# Shaping an antibody against a DUF3297 protein from Zavarzinia

The surface we are covering is a patch of strands and loops, where exposed hydrophobic side chains sit among charged ones. It belongs to a DUF3297 domain-containing protein from Zavarzinia, and our binder is an antibody Fv. Every structure and outcome here is computed, and none rests on a binding measurement.

Target sequence: MSDSLPDRLSTNPKSPYYDEELLKRGIGIRFKGVEKTNVDEYCISEGWIRVAAGNARDRFGNPLTILLKGPVEPFLRDSQEG

Starting design: VH: QVQLQESGPGLVAPSQSLSITCTVSGFSHTGENDNWVRQPPGKGLEWLGMIGKDGSTYYNSALKSRLSISKDNSKSQVFLKMNSLHTDDTARYYCARELNLSPGYWGQGTTLTVSS VL: DIVLTQSPASLSASVGETVTITCRASGNVDNFVAWYQQKQGKSPQLLVYYADYLEDGVPSRFSGSGSGTQYSLKINSLQPEDFGSYYCQHGYGLKPTFGGGTKLEIK

Modelled complex:
């Protein structure tokens, strides 16, 4: 069994990239070398994360996430001692 | 990487209509909202309108009576139509894909000259 | 509609100087402010998004800051390639707008 995390993972249950069992293990994200919290989705190959934008809304009144471009390194917290 | 390219008629007479096509290529997860922006020679940027993923449109209120934005998702194309052209509609017209509520990926633009 | 007031409208500076361009919104834009550089004859290019995030490939001498209704673009150690026009833009709400622009001329 590979230890690699998927190229893309989302916390949105309606997303095709949602994986409840993997998310239950605890997923950390390093973005541009720094751990980032409140990440809603990542993609390694395209190089982005999507983070919650507090109380901000898009033009249609939906909660907004902000897309941040850069190198992404996800990791499993249960494989990290600490 | 998302890429956008505008194509339009170049030169149009006053009172006629403008139609510009924006062809969007490349895969994007930043959203599918597309904006139109224009720039008269030597002047600043003016937002014209946008079309959202669901086809909803929003327009600059000063120009709304003359503007129509539509799209064809199967061809990855967005269309700008402007009626009743004036010489002061002479400008470079851009399409741009939204990033974080702002035009993030811009085409090269296409120049429209409105002249008799 | 939210109006962006950008200042100064024009600016002359020498290579190596540090300049700051400001953008004041008539209402809260919740950090959804972007900054663009436009060189003569070219399309606008995104420099900064969400007030202070630098777009990939933009030199680190550029930085954005601000919150609420007040936002700034700072360019440290100006280079000859930095001349051109700069625009702020907000994307909050249903009707985004651009600032009036700042022409930056290098002496």
């Amino acid at each position: 069994m590979s230890d690699s995390l998927p190229d893309r993972l989302s916390t949105n249950p309606k997303s095709p990239y949602y994986d409840e069992e993997l998310l239950k293990r605890g997923i950390g994200i390093r973005f541009k070398g720094v751990e980032k919290t409140n990440v809603d989705e990542y993609c390694i190959s395209e190089g982005w994360i999507r983070v919650a934008a507090g109380n901000a809304r898009d033009r249609f009144g939906n909660p907004l996430t902000i897309l941040l471009k850069g190198p992404v390194e996800p990791f499993l917290r249960d494989s990290q001692e600490g | 990487q998302v890429q956008l390219q505008e194509s339009g008629p170049g030169l149009v007479a006053p009172s006629q209509s403008l139609s510009i096509t924006c062809t969007v290529s490349g895969f994007s997860h930043t959203g599918e909202n597309d904006n139109w922006v224009r720039q008269p020679p030597g002047k600043g940027l003016e937002w014209l309108g946008m079309i959202g993923k669901d086809g909803s449109t929003y327009y600059n209120s000063a120009l709304k009576s003359r503007l129509s934005i539509s799209k064809d998702n199967s061809k990855s194309q967005v269309f700008l139509k402007m009626n009743s052209l004036h010489t002061d509609d002479t400008a470079r017209y851009y399409c741009a894909r939204e990033l974080n509520l702002s035009p993030g990926y811009w085409g090269q633009g296409t120049t429209l000259t409105v002249s008799s | 509609d939210i109006v962006l007031t950008q200042s100064p409208a024009s600016l002359s500076a020498s290579v190596g100087e540090t300049v700051t361009i400001t953008c004041r919104a008539s209402g809260n834009v919740d950090n959804f402010v972007a900054w663009y550089q436009q060189k003569q004859g070219k399309s606008p290019q995104l420099l900064v998004y969400y007030a202070d995030y630098l777009e990939d490939g933009v030199p680190s001498r550029f930085s954005g800051s601000g919150s609420g209704t007040q936002y700034s673009l700072k360019i440290n150690s100006l280079q000859p390639e930095d001349f051109g026009s700069y625009y702020c833009q907000h994307g909050y709400g249903l009707k985004p707008t651009f600032g009036g622009g700042t022409k930056l001329e290098i002496k």

Antibody residues carry HC or LC, for heavy or light chain, and are numbered sequentially along each chain. Residues without a prefix belong to the target.

At the start, the HC CDR3 spans Arg59 and the strand around Leu67, while the HC CDR1 reaches Glu46, Trp48 and Arg50. LC aromatics cover Leu64, Ile66 and Leu68. Each trial builds on the best design so far and is compared with it.

## 1. LC position 94

We begin with histidine in place of LC Leu94, which ranks about the same and is not kept. Both CDR3 side chains rest against Arg59. Histidine adds a hydrogen bond to its backbone, with no evident benefit.

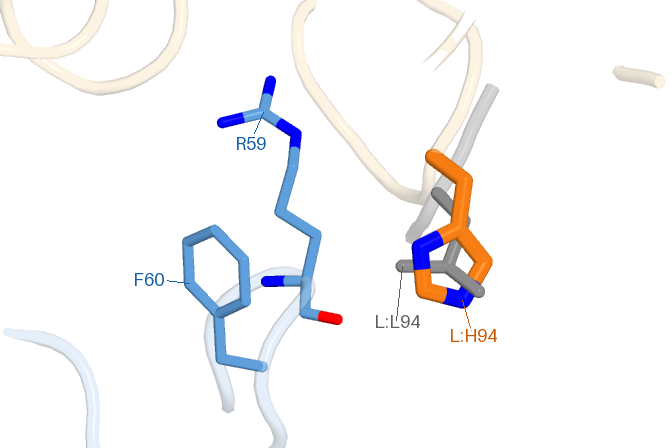
Histidine in place of LC Leu94 beside Arg59 and Phe60, with the old side chain gray, the new one orange and target residues blue. Only one of the repeated predictions is pictured each time, with dashes for its possible hydrogen bonds; the text counts only contacts that most of the models share.

## 2. LC positions 54 and 56

Isoleucine in place of LC Leu54, with asparagine in place of LC Asp56, leaves the ranking essentially unchanged. In this CDR2, LC 54 has no lasting target contact and LC 56 only grazes Lys69, before and after. We keep neither.

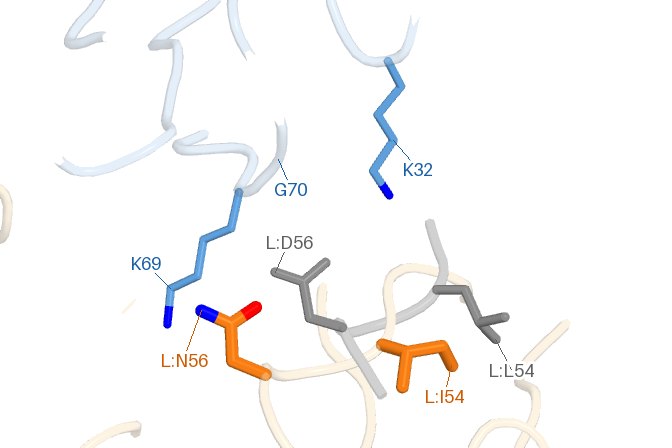
Isoleucine in place of LC Leu54 and asparagine in place of LC Asp56, with Lys32, Lys69 and Gly70.

## 3. HC position 29

Tyrosine in place of HC His29 is predicted to be tolerated, without a gain, so histidine stays. Histidine hydrogen-bonds to Glu46, leans on Trp48 and makes a backbone hydrogen bond to Arg50. Tyrosine trades these for packing against Leu67, which may compensate.

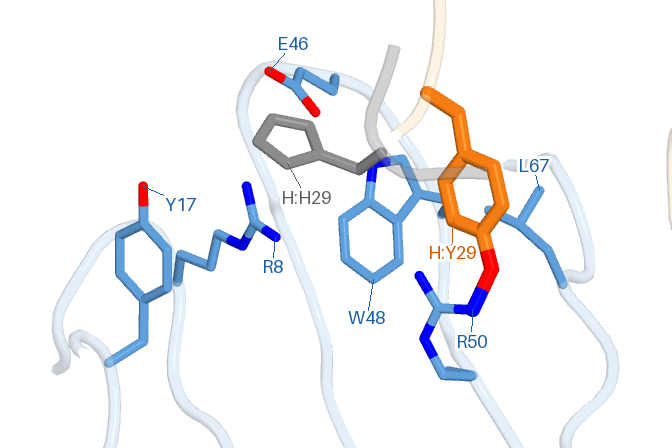
Tyrosine in place of HC His29, near Glu46, Trp48, Arg50 and Leu67.

## 4. HC 101 and LC 53

Now take phenylalanine in place of HC Leu101 and tryptophan in place of LC Tyr53. The pair ranks worse and is dropped. The leucine lies against Asp58 and Leu64, the tyrosine against Leu68. Added bulk might crowd either spot, but the new complex is too uncertain to say.

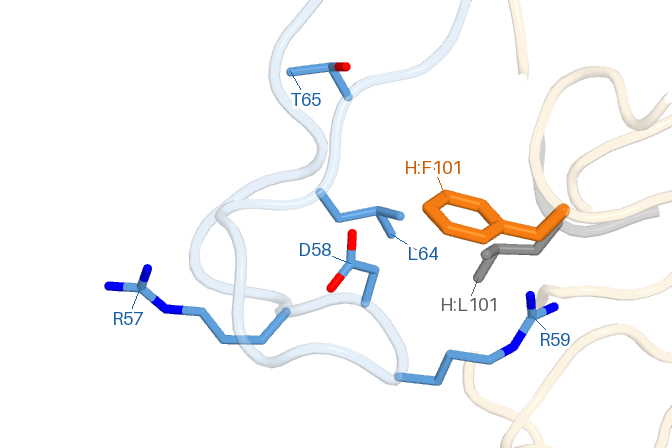
Phenylalanine in place of HC Leu101, near Asp58, Arg59 and Leu64.

## 5. HC position 98

Aspartate in place of HC Glu98 is predicted to be damaging, so glutamate remains. This CDR3 residue forms a salt bridge with Arg59, and the variant has no reliable placement on the target. Aspartate keeps the charge but is one carbon shorter, suggesting that reach matters.

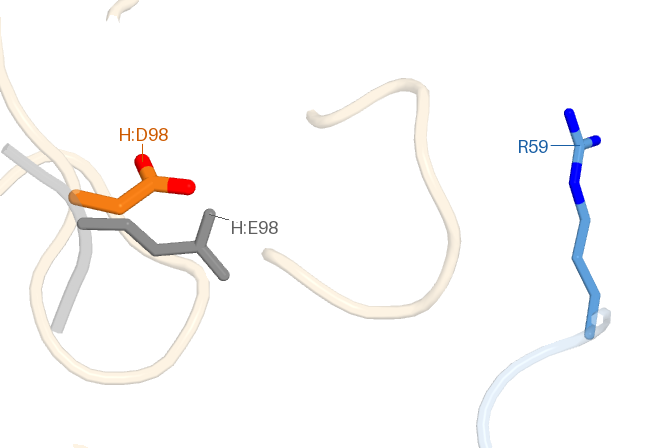
Aspartate in place of HC Glu98, with Arg59.

## 6. Both CDR3 loops

Here we have phenylalanine in place of HC Pro103, serine in place of LC Gly91, threonine in place of LC Gly93 and histidine in place of LC Leu94. The design ranks better, and all four carry forward.

LC Thr93 makes a backbone hydrogen bond to Arg59, which the glycine only brushed. LC His94 bonds to the Arg59 backbone and extends its packing to Phe60. LC Ser91 remains marginal, and HC Phe103 has no steady contact.

Elsewhere, LC aromatics gain packing on Asp58, Leu64 and Ile66, while hydrogen bonds to Lys69 disappear and HC Tyr58 loosens from Phe60. Histidine alone made no difference earlier, so the credit belongs to the combination.

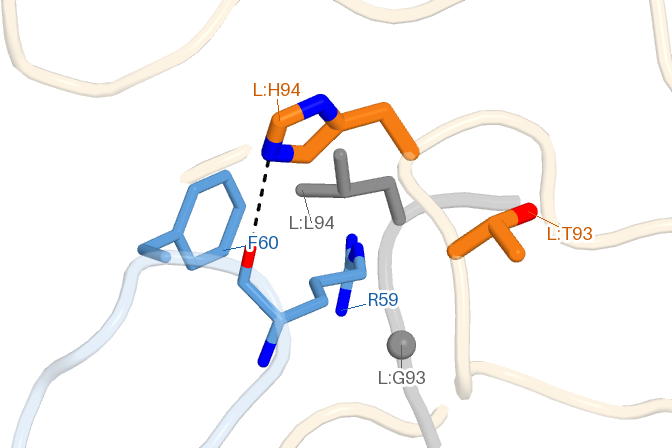
Histidine in place of LC Leu94 and threonine in place of LC Gly93, beside Arg59 and Phe60.

## 7. HC 28 and LC 94

With asparagine in place of HC Ser28 and tyrosine in place of LC His94, the design ranks far worse, and we discard it. The serine only skims Glu46, whereas the histidine engages Arg59 and Phe60. That makes tyrosine the likelier cause, though the swaps are not separated and no dependable complex emerges.

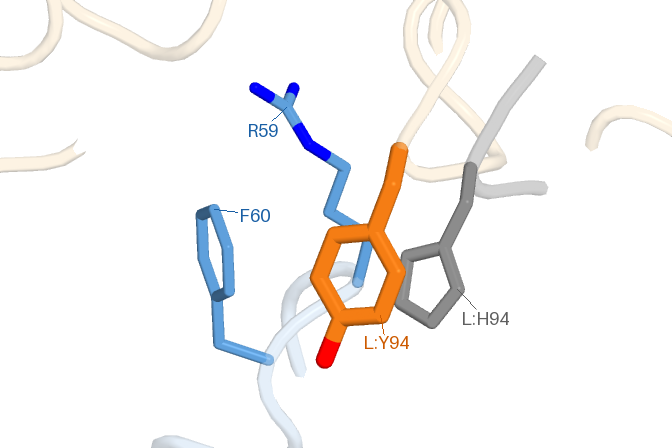
Tyrosine in place of LC His94, with Arg59 and Phe60.

## 8. HC 101 and LC 33

Asparagine in place of HC Leu101, together with leucine in place of LC Val33, is predicted to be advantageous. Both are kept. Packing on Asp58 gives way to glancing contact with Asp58, Arg59 and Leu64, and HC His29 regains its backbone bond to Arg50. LC 33 makes no steady contact either way. An amide may suit this charged loop better than leucine, but the contacts do not settle which swap helps.

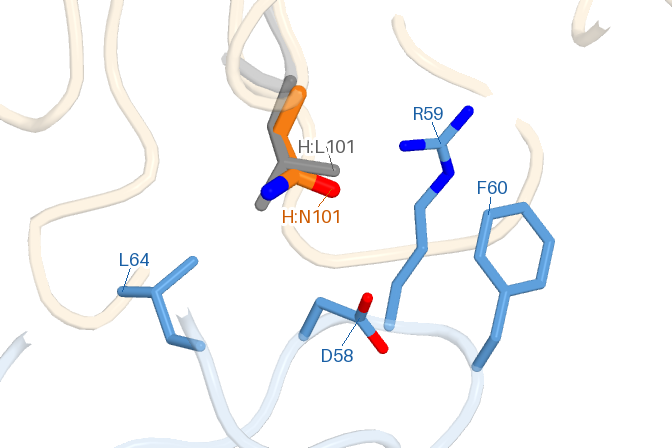
Asparagine in place of HC Leu101, among Asp58, Arg59, Phe60 and Leu64.

## 9. HC 33 and LC 94

Next come isoleucine in place of HC Asn33 and aspartate in place of LC His94, which rank far worse and are rejected. HC 33 stays on the fringe of Phe60. Aspartate loses histidine's backbone bond and packing, hardly reaching Arg59, although HC Asn101 gains a hydrogen bond there. Opposite charge near an arginine does not guarantee a salt bridge.

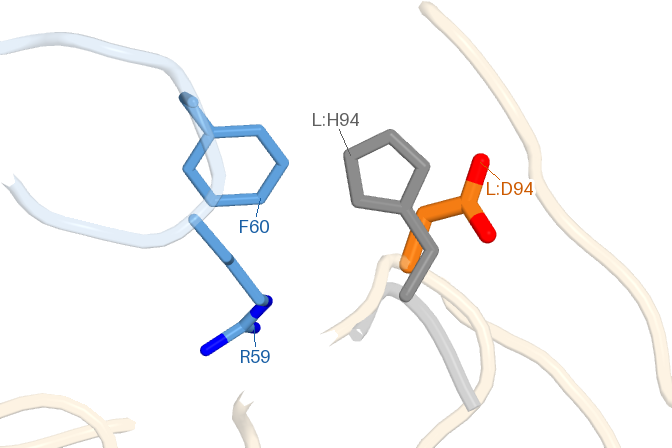
Aspartate in place of LC His94, near Arg59 and Phe60.

## 10. HC 100 and LC 49

Glutamine in place of HC Asn100, plus phenylalanine in place of LC Tyr49, is predicted to be severely damaging. Neither is retained. The asparagine fits against Ile66 and Leu67 and hydrogen-bonds to the Leu67 backbone, while the framework tyrosine covers Ile66. A longer amide could misalign that bond, but without a trustworthy model we cannot exclude the missing hydroxyl.

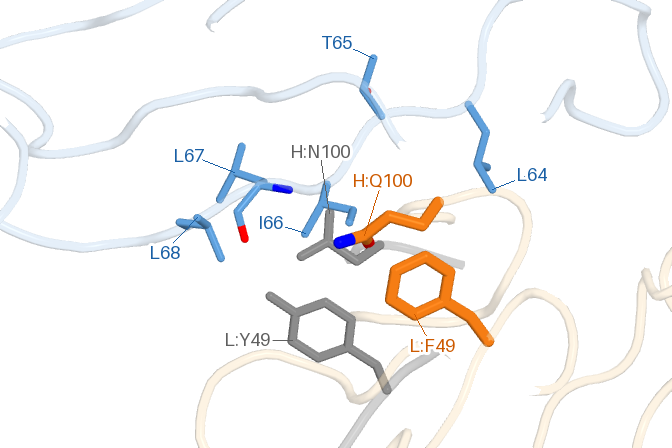
Glutamine in place of HC Asn100 and phenylalanine in place of LC Tyr49, along Ile66, Leu67 and Leu68.

## 11. HC 29, 33 and 52, and LC 94

Consider phenylalanine in place of HC His29, aspartate in place of HC Asn33, alanine in place of HC Gly52 and phenylalanine in place of LC His94. This set ranks far worse and is abandoned.

HC 29 loses its hold on Glu46, Trp48, Arg50 and Leu67. LC Phe94 still covers Arg59 and Phe60, but its ring cannot supply histidine's hydrogen bond. HC 33 remains peripheral and HC 52 stays clear of the target. Losses at both ends of the site plausibly add up.

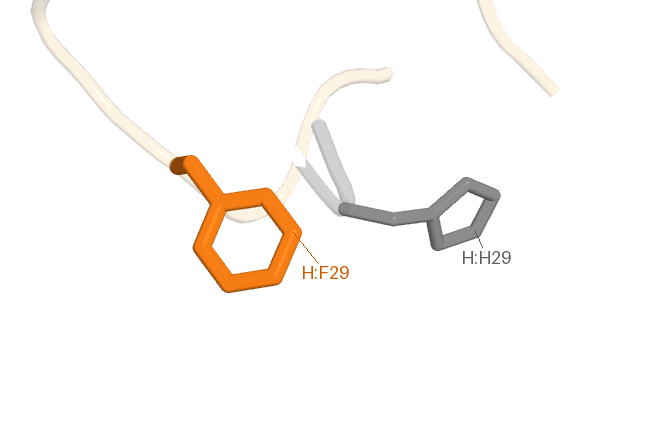
Phenylalanine in place of HC His29, with the old binder laid onto the new pose and no target residue close enough to draw.

## 12. LC position 91

Asparagine in place of LC Ser91 ranks worse, so serine stays. Both merely brush Arg59, and the contacts do not explain the drop.

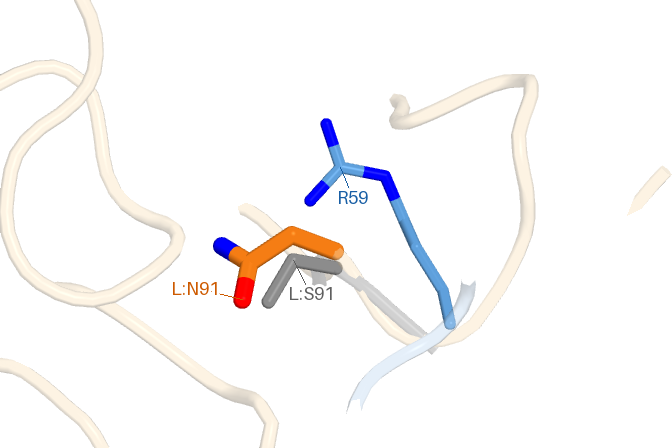
Asparagine in place of LC Ser91, with Arg59.

## 13. LC position 96

Putting leucine in place of LC Pro96 gives a design that ranks better, and we adopt it. Proline scarcely reaches Arg59, while leucine packs against it. LC Tyr53 also picks up Leu68, and LC Thr93 loses its backbone bond. Arginine has a hydrocarbon stem below its charged tip, which leucine may cover well.

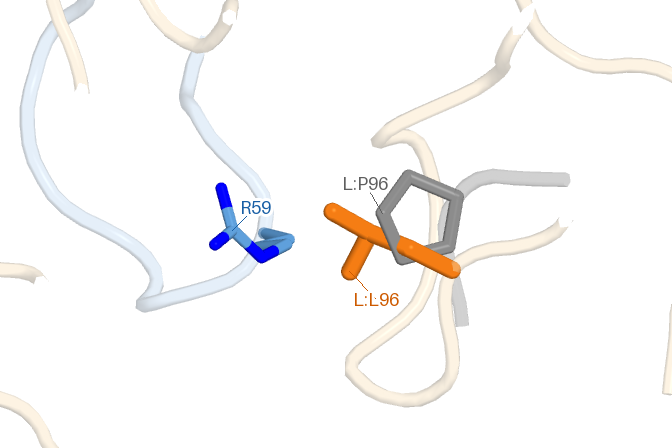
Leucine in place of LC Pro96, beside Arg59.

## 14. HC position 33

On its own, aspartate in place of HC Asn33 is predicted to be tolerated, though it earns no place in the design. Asparagine now rests on Phe60, and aspartate only skims it. This hints that the other swaps drove the drop in trial 11.

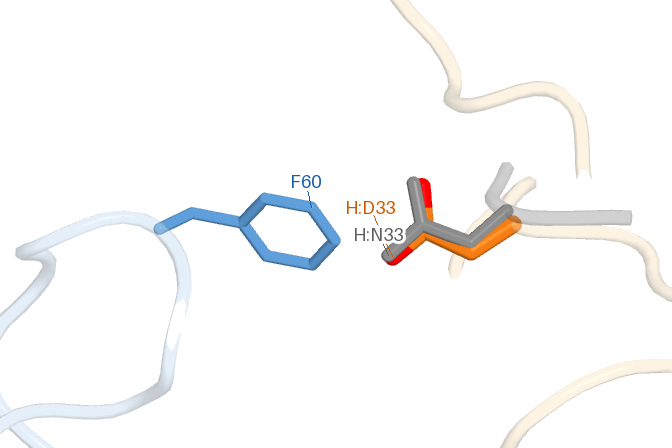
Aspartate in place of HC Asn33, with Phe60.

## 15. HC 29 and 99, and LC 91 and 92

This trial combines aspartate in place of HC His29, phenylalanine in place of HC Leu99, threonine in place of LC Ser91 and lysine in place of LC Tyr92. It ranks worse and is set aside.

HC Asp29 gives up Trp48, Arg50 and Leu67, perhaps because a small acid suits neither the hydrophobic surface nor nearby Glu46. HC Phe99 keeps Leu67 and adds Lys69. Both LC positions stay at the margin of Arg59. We cannot isolate one cause.

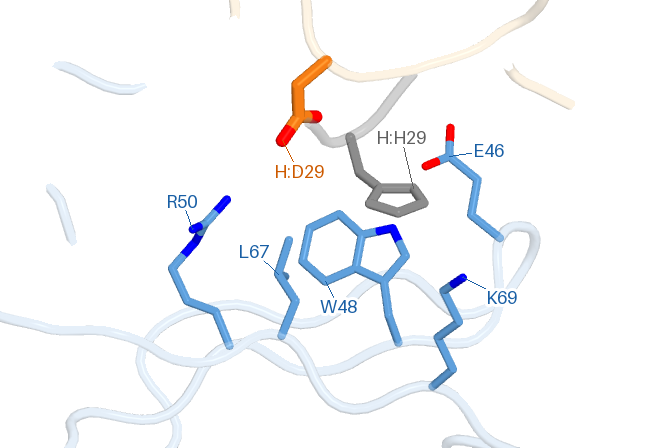
Aspartate in place of HC His29, with Glu46, Trp48, Arg50 and Leu67.

## 16. HC 58 and LC 50

Leucine in place of HC Tyr58 and valine in place of LC Tyr50 are predicted to be very damaging together, so both CDR2 tyrosines remain. HC 58 only grazes Phe60 either way. LC Val50 loses tyrosine's packing on Leu64 and just brushes Ile66, while HC Asn33 slips off Phe60. Valine is probably too short to cover this hydrophobic stretch.

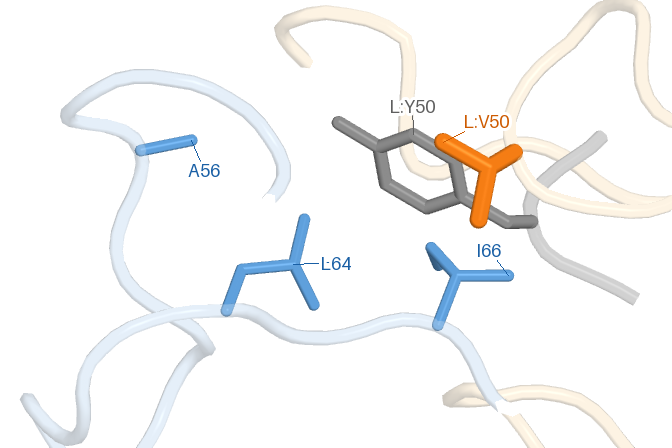
Valine in place of LC Tyr50, near Ala56, Leu64 and Ile66.

## 17. LC position 96

With phenylalanine in place of LC Leu96, the design ranks worse, and leucine is retained. The ring still lies against Arg59, but HC Asn33 and HC Met50 lose their packing on Phe60. The extra bulk may nudge the target loop away from them.

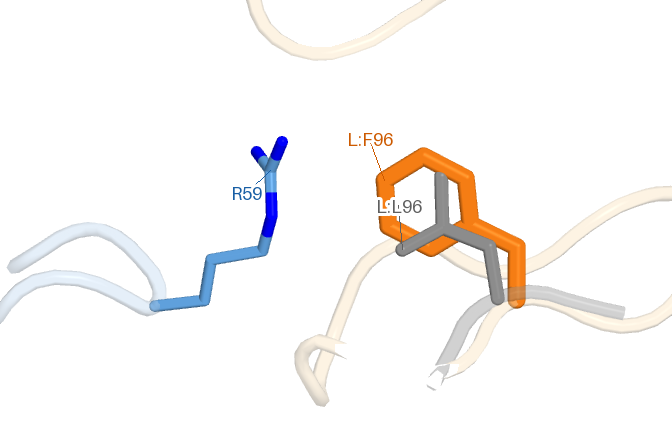
Phenylalanine in place of LC Leu96, beside Arg59.

## 18. HC 27, and LC 32, 49 and 96

We take asparagine in place of HC Phe27, glutamine in place of LC Phe32, tryptophan in place of LC Tyr49 and threonine in place of LC Leu96. The result ranks far worse and is not kept.

LC Gln32 exchanges packing on Asp58 and Leu64 for a hydrogen bond to the Arg57 backbone. LC Trp49 adds Leu68 to Ile66, LC Thr96 still meets Arg59, and HC Asn27 newly grazes Glu46. Losing aromatic cover on Leu64 may outweigh these additions, though no swap is isolated.

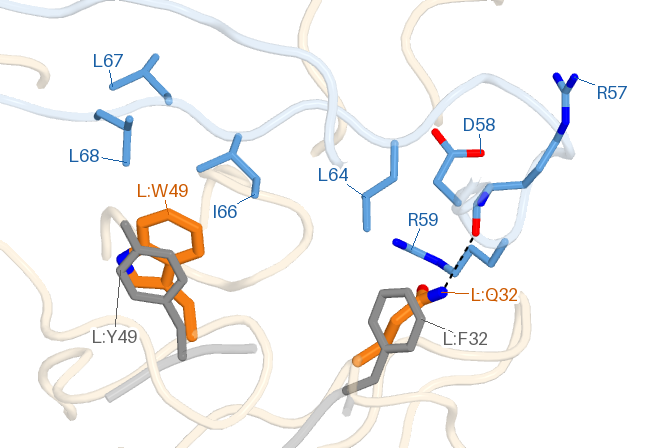
Glutamine in place of LC Phe32 and tryptophan in place of LC Tyr49, with Arg57, Asp58, Leu64, Ile66 and Leu68.

## What this target wants

The best design overall comes from trial 13 and carries the swaps of trials 6, 8 and 13. It ranks far better than the start, and its predicted interface is moderately confident.

Final design: VH: QVQLQESGPGLVAPSQSLSITCTVSGFSHTGENDNWVRQPPGKGLEWLGMIGKDGSTYYNSALKSRLSISKDNSKSQVFLKMNSLHTDDTARYYCARELNNSFGYWGQGTTLTVSS VL: DIVLTQSPASLSASVGETVTITCRASGNVDNFLAWYQQKQGKSPQLLVYYADYLEDGVPSRFSGSGSGTQYSLKINSLQPEDFGSYYCQHSYTHKLTFGGGTKLEIK

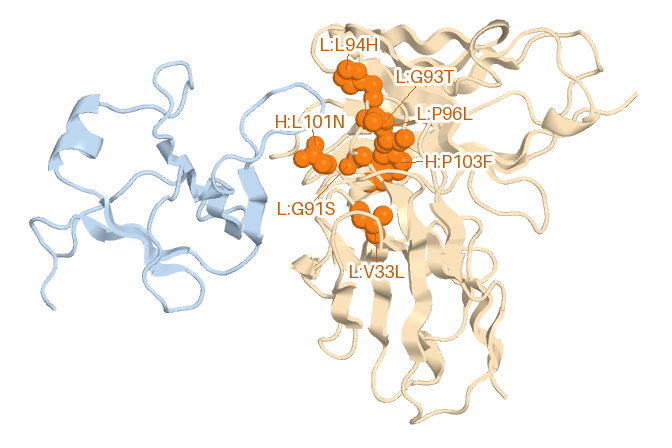
The whole final complex, with the target pale blue, the binder pale orange and side chains that differ from the start as orange spheres.

The predictions favor surrounding Arg59 and Phe60. HC Glu98 supplies an acid long enough for the salt bridge, and LC Leu96 a medium-sized hydrophobic side chain. LC His94 combines packing with a bond to the backbone, HC Asn101 now hydrogen-bonds to Arg59, and HC Met50 and HC Asn33 meet Phe60.

They also favor aromatic cover over Leu64, Ile66 and Leu68, from LC Phe32, LC Tyr49, LC Tyr50 and LC Tyr53. HC Asn100 offers a short amide to the Leu67 backbone, beside HC Leu99. At the edges, HC His29 covers Trp48 and Leu67, and LC Glu55 pairs with Lys69.

The clearest predicted warnings are against shortening HC Glu98, putting asparagine at LC 91 and putting phenylalanine at LC 96. Replacing LC His94 or HC Asn100, or removing the rings over Leu64, also looks risky, although that evidence comes only from combined swaps.